Side-chain swaps in a minibinder against the chaperone Skp

The site on the outer membrane chaperone Skp (OmpH) from Desulfovibrionaceae posed a problem of mixed chemistry. Its helices presented aromatic and aliphatic side chains among glutamines, lysines and glutamates, so a binder had to cover nonpolar surface while leaving polar groups with a partner or access to water.

Target sequence: MYKKILKLTLIIAMAAFIAGCQQQASSGAKVGFVDTQKVFKECKAGTEGMEYLKNASEEFQSTFTEMQKELAGNQTEENTQKFQAALGEYQNKMGAEQNRIIEALQNGFTKAVDEYRTANGYSAILSTESAISYDKDADISDKIIEAMNKMAIKIKPE

Starting binder sequence: LSWLRRFAEQSLRQAEEAHEAATEEDDRADARELIRQIRERLAQIRALEAGGGPDADDKFSALVQEIIKAMIEHPDALFIGQALYHARRNQ

Here is the predicted structure of the unmutated complex.
């Protein structure tokens, strides 16, 4: 029983090796293509970044709603200035968090693409948007998404 | 007065950058709708500035909430579009 299972495991491993070789076998300048928007939208870091920023904005909108209730019974120049200050705080915090998360996503993307290029013998990896025409078999977007999902990309502050 | 207009103008710039960066029509349409909503609110802000009236606190609060709500409802324009826009400029 174990020998039959071992033989089946070996056959599966051999088939995976052969398939990998065929994907790797181009001897000329090998060019890959990536849909950057698809990667950002579908990778875990991209999804988490969208959710984090959305949740942060909803919390801040809740804060504005509470301030509006307080203002309804006591409209003064001071309360207007408090509202203006709260909006400024929102812009500063959300802008800083957005920039931090976008930078992390971009750095992770660049690293994932360069590592994939090197490991798989690509001379270049280009954006699908830059290409007028390309072989769809050279599209590696799903592989880049998979690679990014294995990275420890920091989205939430510690 | 001018701070609310500047907030709306910055929000509009982000939506316009996302629209420029979008590669799929669904994402471009999402950014376009966000642009439309922010422009509508910006026109209302400018009308309040031109009137110079003291009628403003409920109208200011409502305009702020509407802009933030529009941004929350268009996360692809707000985050993914911005990420894509900056990635292309850094290539």

The 91-residue binder met the target mainly through helices 1, 3 and 4, with polar contacts from helix 2 and the loop before it. Each candidate was made from the best design so far, the incumbent, and compared with it. All structures, and every gain, loss or tie described here, were computed rather than measured.

Candidate 1. All told, the Glu24→Thr variant was predicted to bind about as well as the starting design. Glu24, in a binder loop, lay near the like-charged Asp35 of the target, whereas threonine only grazed target Gln37. Removing the charge brought no evident benefit, which suggested that any repulsion was mild. The starting design remained the incumbent.

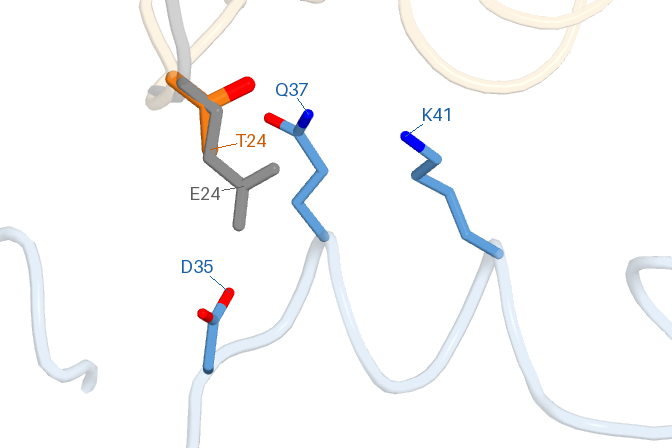
Glu24→Thr beside target Asp35, Gln37 and Lys41, with the old side chain in gray, the new one in orange and target residues in blue. The close-ups each come from a single predicted structure, whose polar contacts are dashed; some don't hold up in repeat predictions, and the text doesn't count them.

Candidate 2. Our model suggested that Gln65→His with Leu78→Glu severely hindered recognition of the target. In the incumbent, Gln65 on helix 3 hydrogen-bonded to target Gln61 and Gln68, and Leu78 on helix 4 lightly touched target Gln98. The candidate could not be placed reliably, so its contacts were unknown. Lost hydrogen bonds or a charge in place of leucine might have been responsible, but neither swap was isolated. Both were dropped.

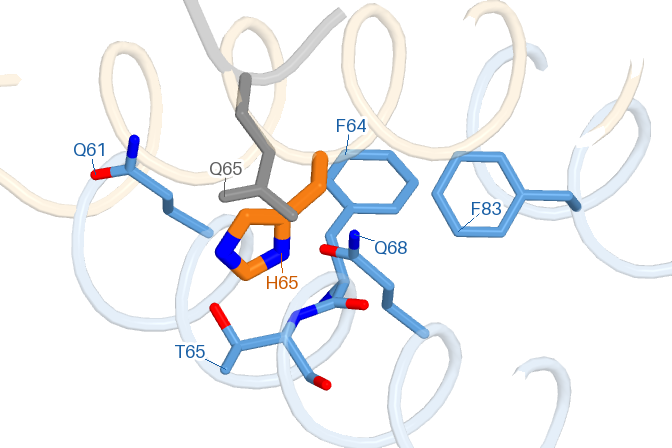
Gln65→His, overlaid on the incumbent's pose, with target Gln61, Phe64, Thr65, Gln68 and Phe83.

Candidate 3. Ile68→Arg against the incumbent gave a large advantage in predicted binding to the incumbent. Ile68, on binder helix 3, rested against the rings of target Phe64 and Tyr90; with arginine, no dependable arrangement of the complex emerged. A long, charged side chain probably suited this aromatic patch poorly, since burying a charge without a partner is costly. Isoleucine was retained.

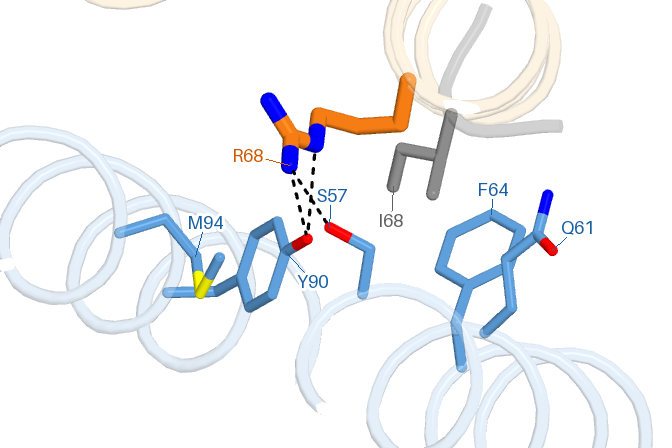
Ile68→Arg with target Ser57, Gln61, Phe64, Tyr90 and Met94.

Candidate 4. Under Ala87→His, the modelled interface became stronger. Alanine on binder helix 4 had touched target Phe40 and Gln106, while histidine lay against Thr36, Phe40 and Phe109. Its ring plausibly filled space beside the two phenylalanines that a methyl group could not reach. Although binder Asp27 stopped packing against target Gln37, the swap was carried forward.

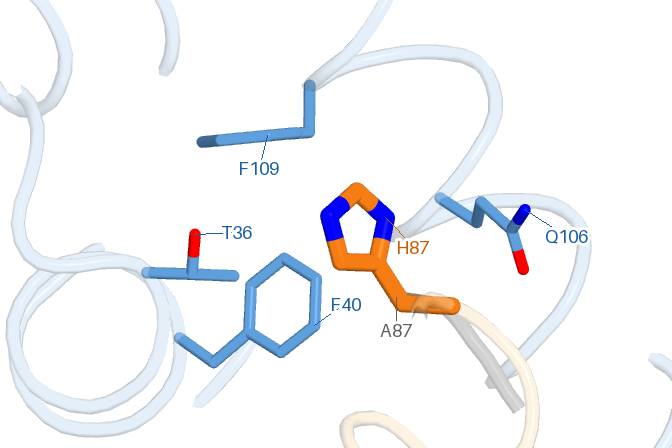
Ala87→His with target Thr36, Phe40, Gln106 and Phe109.

Candidate 5. Overall, the Asp58→Pro variant was predicted to bind more strongly. Aspartate, near the start of binder helix 3, had no persistent target contact, but proline nestled against target Leu71, Ala72 and Gln75. Proline is often tolerated in the first turn of a helix, and its nonpolar ring likely suited this patch better than a carboxylate. Binder Ser61 and Val64 lost their packing with target Gln68 and Phe64, respectively. This candidate became the incumbent.

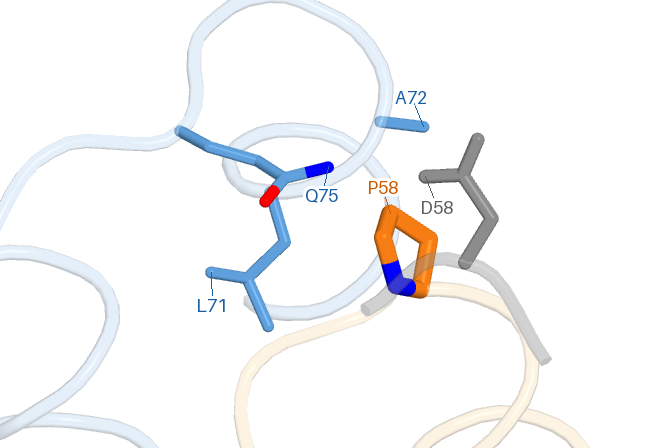
Asp58→Pro with target Leu71, Ala72 and Gln75.

Candidate 6. The model suggested that Asp57→Val with Ser61→Ala, both on helix 3, enhanced recognition of the target. Asp57 had only skimmed target Gln75, whereas valine packed against Leu71, Gln75 and Thr80. Ala61 kept the serine's contact with target Phe83 and added Gln68. Nearby, binder Val64 gained packing with target Phe83, and binder Pro58 lost it with Gln75. A less polar helix face appeared to fit better, though the credit could not be divided. Both swaps were kept.

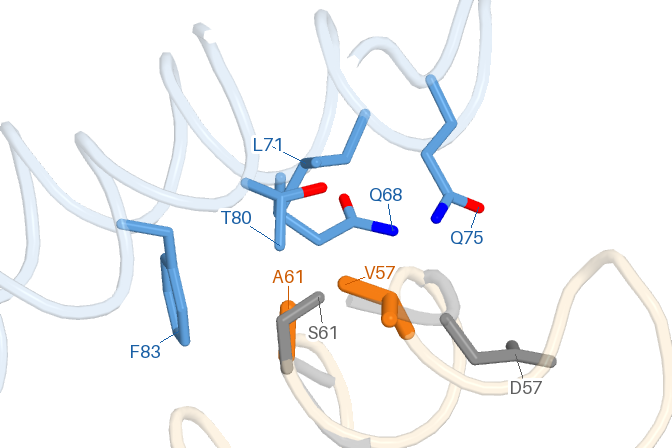
Ser61→Ala and Asp57→Val with target Gln68, Leu71, Gln75, Thr80 and Phe83.

Candidate 7. When Gln82→Trp was set against the incumbent, computed binding favored the incumbent. Gln82 on binder helix 4 lay against target Gln98, and tryptophan extended this contact to Asn99 and Ile102. Binder Trp3 also gained contact with target Leu87, but binder Phe79 and His86 both lost theirs with Ile102. The bulky indole may have displaced its neighbors from that residue. Glutamine stayed.

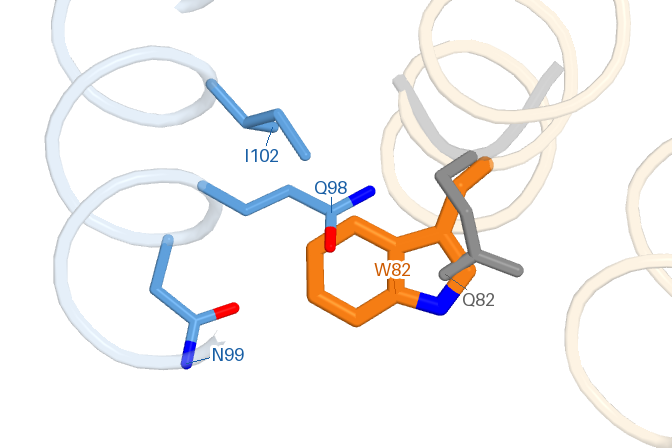
Gln82→Trp with target Gln98, Asn99 and Ile102.

Candidate 8. With Ala22→Glu, the predicted interface became neither stronger nor weaker. At this binder loop position, both residues only brushed target Gln37, so the new charge had no evident partner. On helix 1, binder Trp3 gained packing with target Phe83 and Leu87 as binder Leu4 lost it with Phe83. The swap was not adopted.

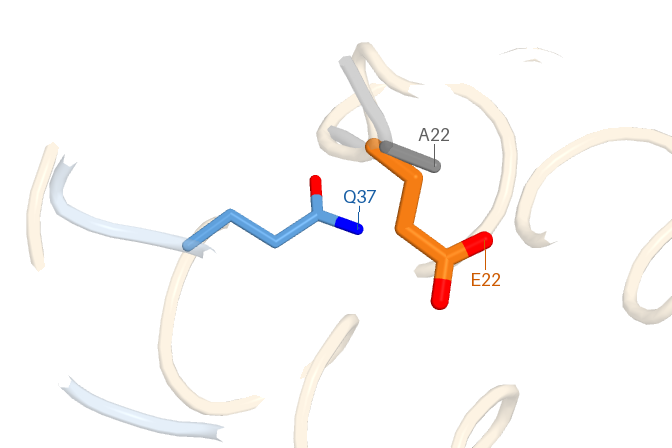
Ala22→Glu with target Gln37.

Candidate 9. On balance, the Asn90→Gln variant was expected to bind no differently. Near the end of binder helix 4, either amide made only glancing contact with target Gln106, and the extra methylene apparently added little. Elsewhere, binder Gln65 gained a hydrogen bond to the backbone of target Thr65, and binder Phe79 lost contact with target Leu105. The incumbent stood.

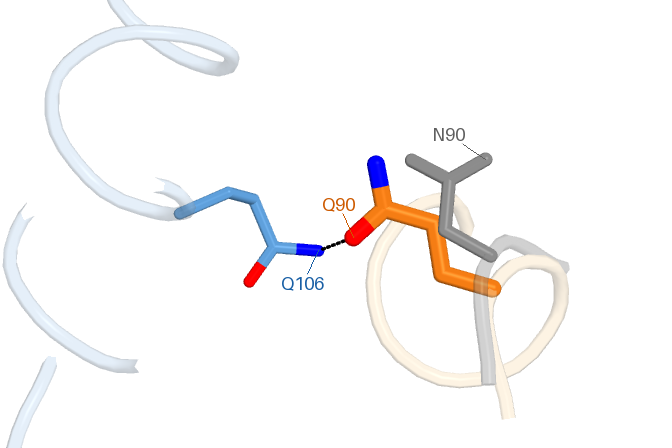
Asn90→Gln with target Gln106.

Candidate 10. Our model indicated that Ala22→Leu improved recognition of the target. Like alanine, leucine in this loop scarcely reached target Gln37. Binder Trp3 gained target Phe83 and Leu87 while binder Leu4 lost Phe83, but the same exchange had accompanied glutamate at position 22 without benefit. Binder Glu24 newly packed against Gln37, which might have reflected a small adjustment of the loop. Leucine's own contacts did not explain the gain. The swap was carried forward.

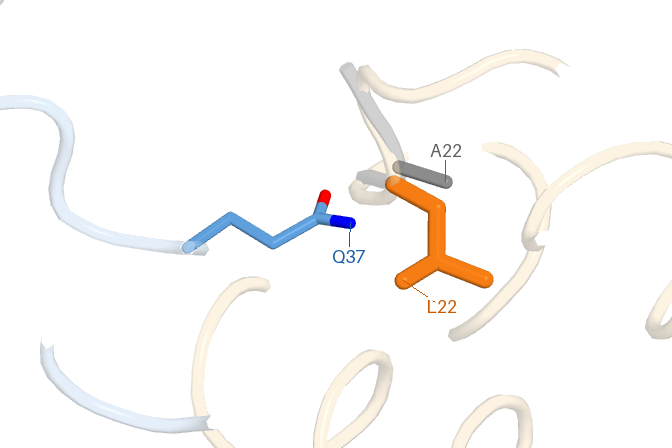
Ala22→Leu with target Gln37.

Candidate 11. Arg88→His against the incumbent was a tie in predicted binding. On binder helix 4, the arginine's salt bridge to target Glu129 gave way to a hydrogen bond from histidine to the same residue. A polar partner for this carboxylate thus seemed to serve about as well as a full ion pair. Arginine was retained.

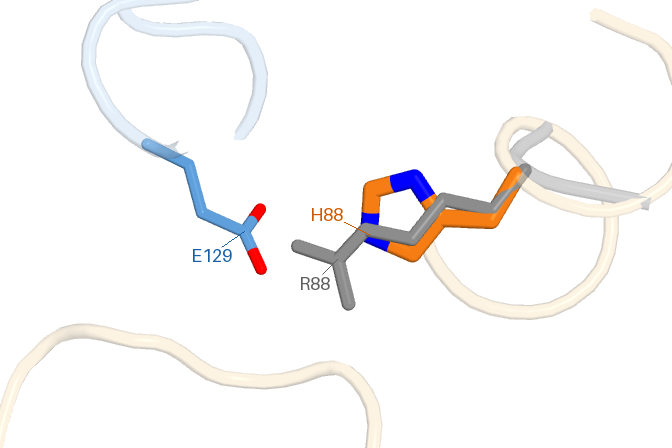
Arg88→His with target Glu129.

Candidate 12. Under Gln14→His, the computed strength of the interface stayed about the same. Gln14 on binder helix 1 made marginal contact with target Gln98, and histidine made none that persisted, consistent with a peripheral position. The hydrogen bond from binder Gln65 to the backbone of target Thr65 also disappeared, at no apparent cost. The incumbent was unchanged.

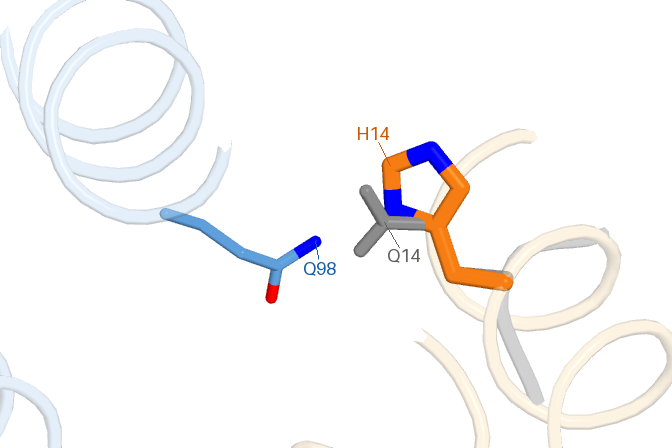
Gln14→His with target Gln98.

Candidate 13. All told, the Glu24→Asp variant was predicted to bind much as the incumbent did. Glu24 in the binder loop had packed against target Gln37 while lying close to target Asp35. The shorter aspartate did neither and instead formed a backbone hydrogen bond to Gln37. Together with the threonine result, this implied that the position tolerated several polar residues. Glutamate stayed.

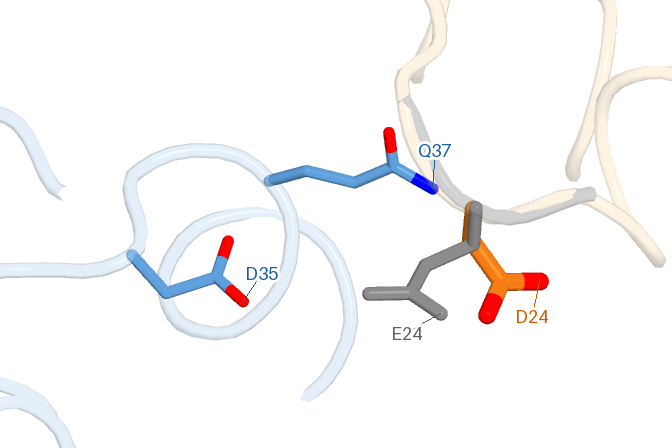
Glu24→Asp with target Asp35 and Gln37.

Candidate 14. The model suggested that Phe7→Trp with Phe79→Leu left recognition essentially unaffected. On binder helix 1, tryptophan covered target Leu87, Tyr90 and Gln91, as phenylalanine had. On helix 4, leucine kept target Gly49, Met50, Leu53 and Ile101 but fell short of Gly46 and Leu105. Binder Ile80 gained target Met50, and binder Pro54 lost its backbone hydrogen bond to target Gln75. Both positions seemed to accept another hydrophobic residue, although opposing effects could have cancelled. Neither swap was kept.

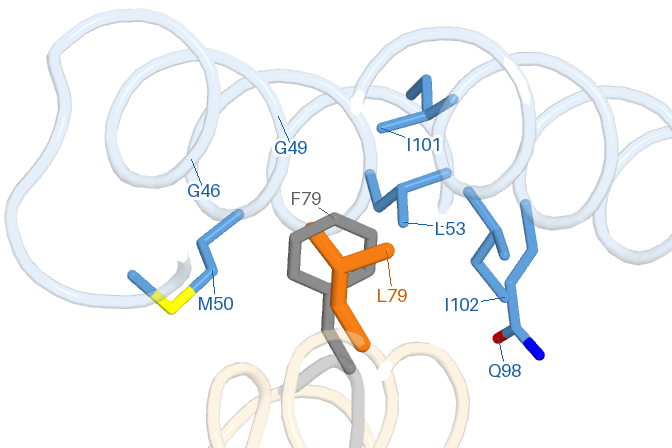
Phe79→Leu with target Gly46, Gly49, Met50, Leu53, Gln98, Ile101 and Ile102.

Candidate 15. Between Gln65→Thr and the incumbent, modelled binding favored neither. Gln65 on binder helix 3 had packed against target Phe64 and Thr65 and hydrogen-bonded to the latter's side chain and backbone. The new threonine retained only the Phe64 contact. Binder Pro58 and Lys69 gained target Gln75 and Gln61, respectively, while binder Pro54 lost its bond to Gln75 and binder Phe79 lost target Leu105. The glutamine's hydrogen bonds were apparently dispensable or compensated. The incumbent stood.

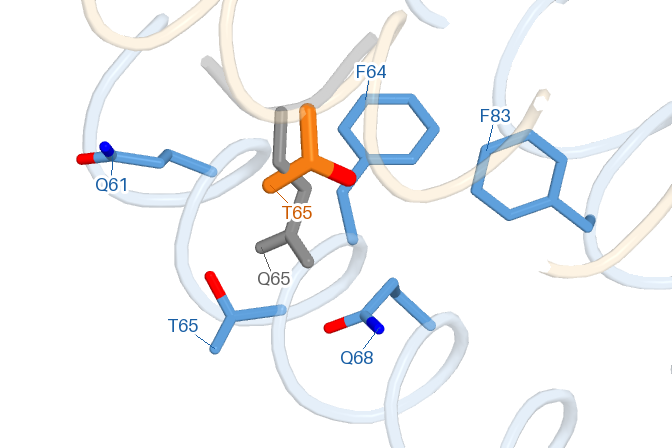
Gln65→Thr with target Gln61, Phe64, Thr65, Gln68 and Phe83.

Candidate 16. With Glu20→Ala, the interface was predicted to be neither stronger nor weaker. Neither residue at this position on binder helix 1 held a lasting contact with the target, which probably explained the indifference to charge. Binder Pro54 again lost its backbone hydrogen bond to target Gln75. The swap was set aside.

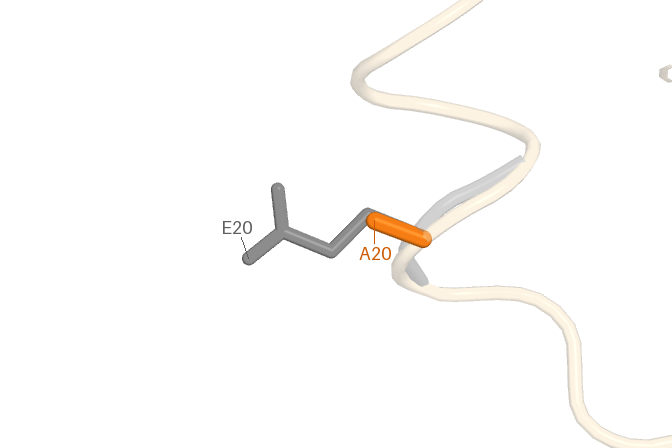
Glu20→Ala, with no target residue near enough to be drawn.

Candidate 17. Overall, the Ile72→Tyr variant was predicted to bind far more weakly. Ile72 on binder helix 3 had fitted among target Lys54, Ser57, Glu58 and Gln61. Tyrosine instead lay against target Tyr90 and Met94, and the binder moved on the target. Binder Trp3 traded target Phe83 for Gly88, binder Phe7 lost target Leu87 and Tyr90, and new hydrogen bonds joined binder Gln65 and Glu73 to the target's Gln61 backbone and Ser57. The ring was probably too large for the isoleucine's niche. The swap was rejected.

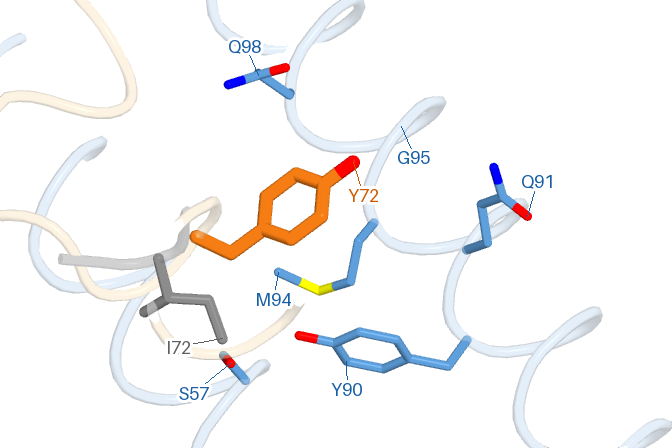
Ile72→Tyr, with the incumbent overlaid on the candidate's pose, beside target Ser57, Tyr90, Gln91, Met94, Gly95 and Gln98.

The best design overall was candidate 10, which carried Ala22→Leu, Asp57→Val, Asp58→Pro, Ser61→Ala and Ala87→His. It ranked far above the start in predicted binding, and its interface was modelled with confidence.

Final binder sequence: LSWLRRFAEQSLRQAEEAHEALTEEDDRADARELIRQIRERLAQIRALEAGGGPDAVPKFAALVQEIIKAMIEHPDALFIGQALYHHRRNQ

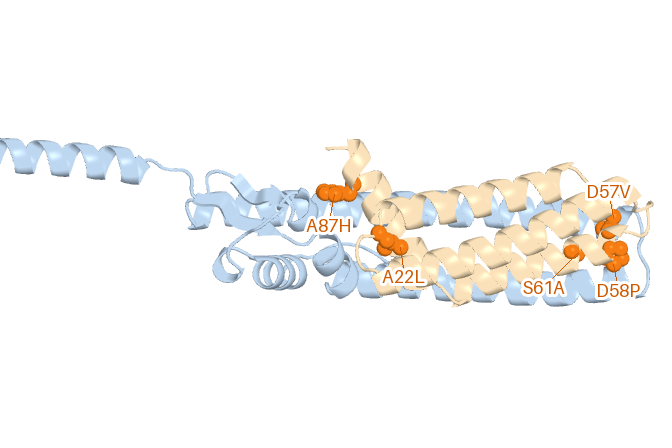
The final complex, with the target in pale blue, the binder in pale orange and side chains that differ from the start as orange spheres.

The predictions favored a compact, largely nonpolar face on binder helix 3. Val57, Pro58, Ala61 and Val64 covered the target surface around Leu71 and Phe83, Ile68 met target Phe64 and Tyr90, and Ile72 fitted beside target Ser57. On helix 1, the aromatic Trp3 and Phe7 covered the area around target Leu87.

On helix 4, the predictions favored a histidine ring over alanine at position 87, against target Phe40 and Phe109. Hydrophobic residues at binder positions 79, 80, 83 and 84 supplied much of the remaining packing, although the last three were never varied. Polar groups completed the interface, with binder Thr23 and Asp27 engaging target Gln37, Asp27 also pairing with target Lys41, and arginine or histidine at position 88 meeting target Glu129. Leucine was preferred at binder position 22 for reasons that remained unclear.

Swaps at binder positions 14, 20, 24 and 90 offered no predicted benefit. The changes to avoid, by these predictions, were a charged arginine at position 68, bulky aromatic rings at positions 72 and 82, and the combination of His65 with Glu78.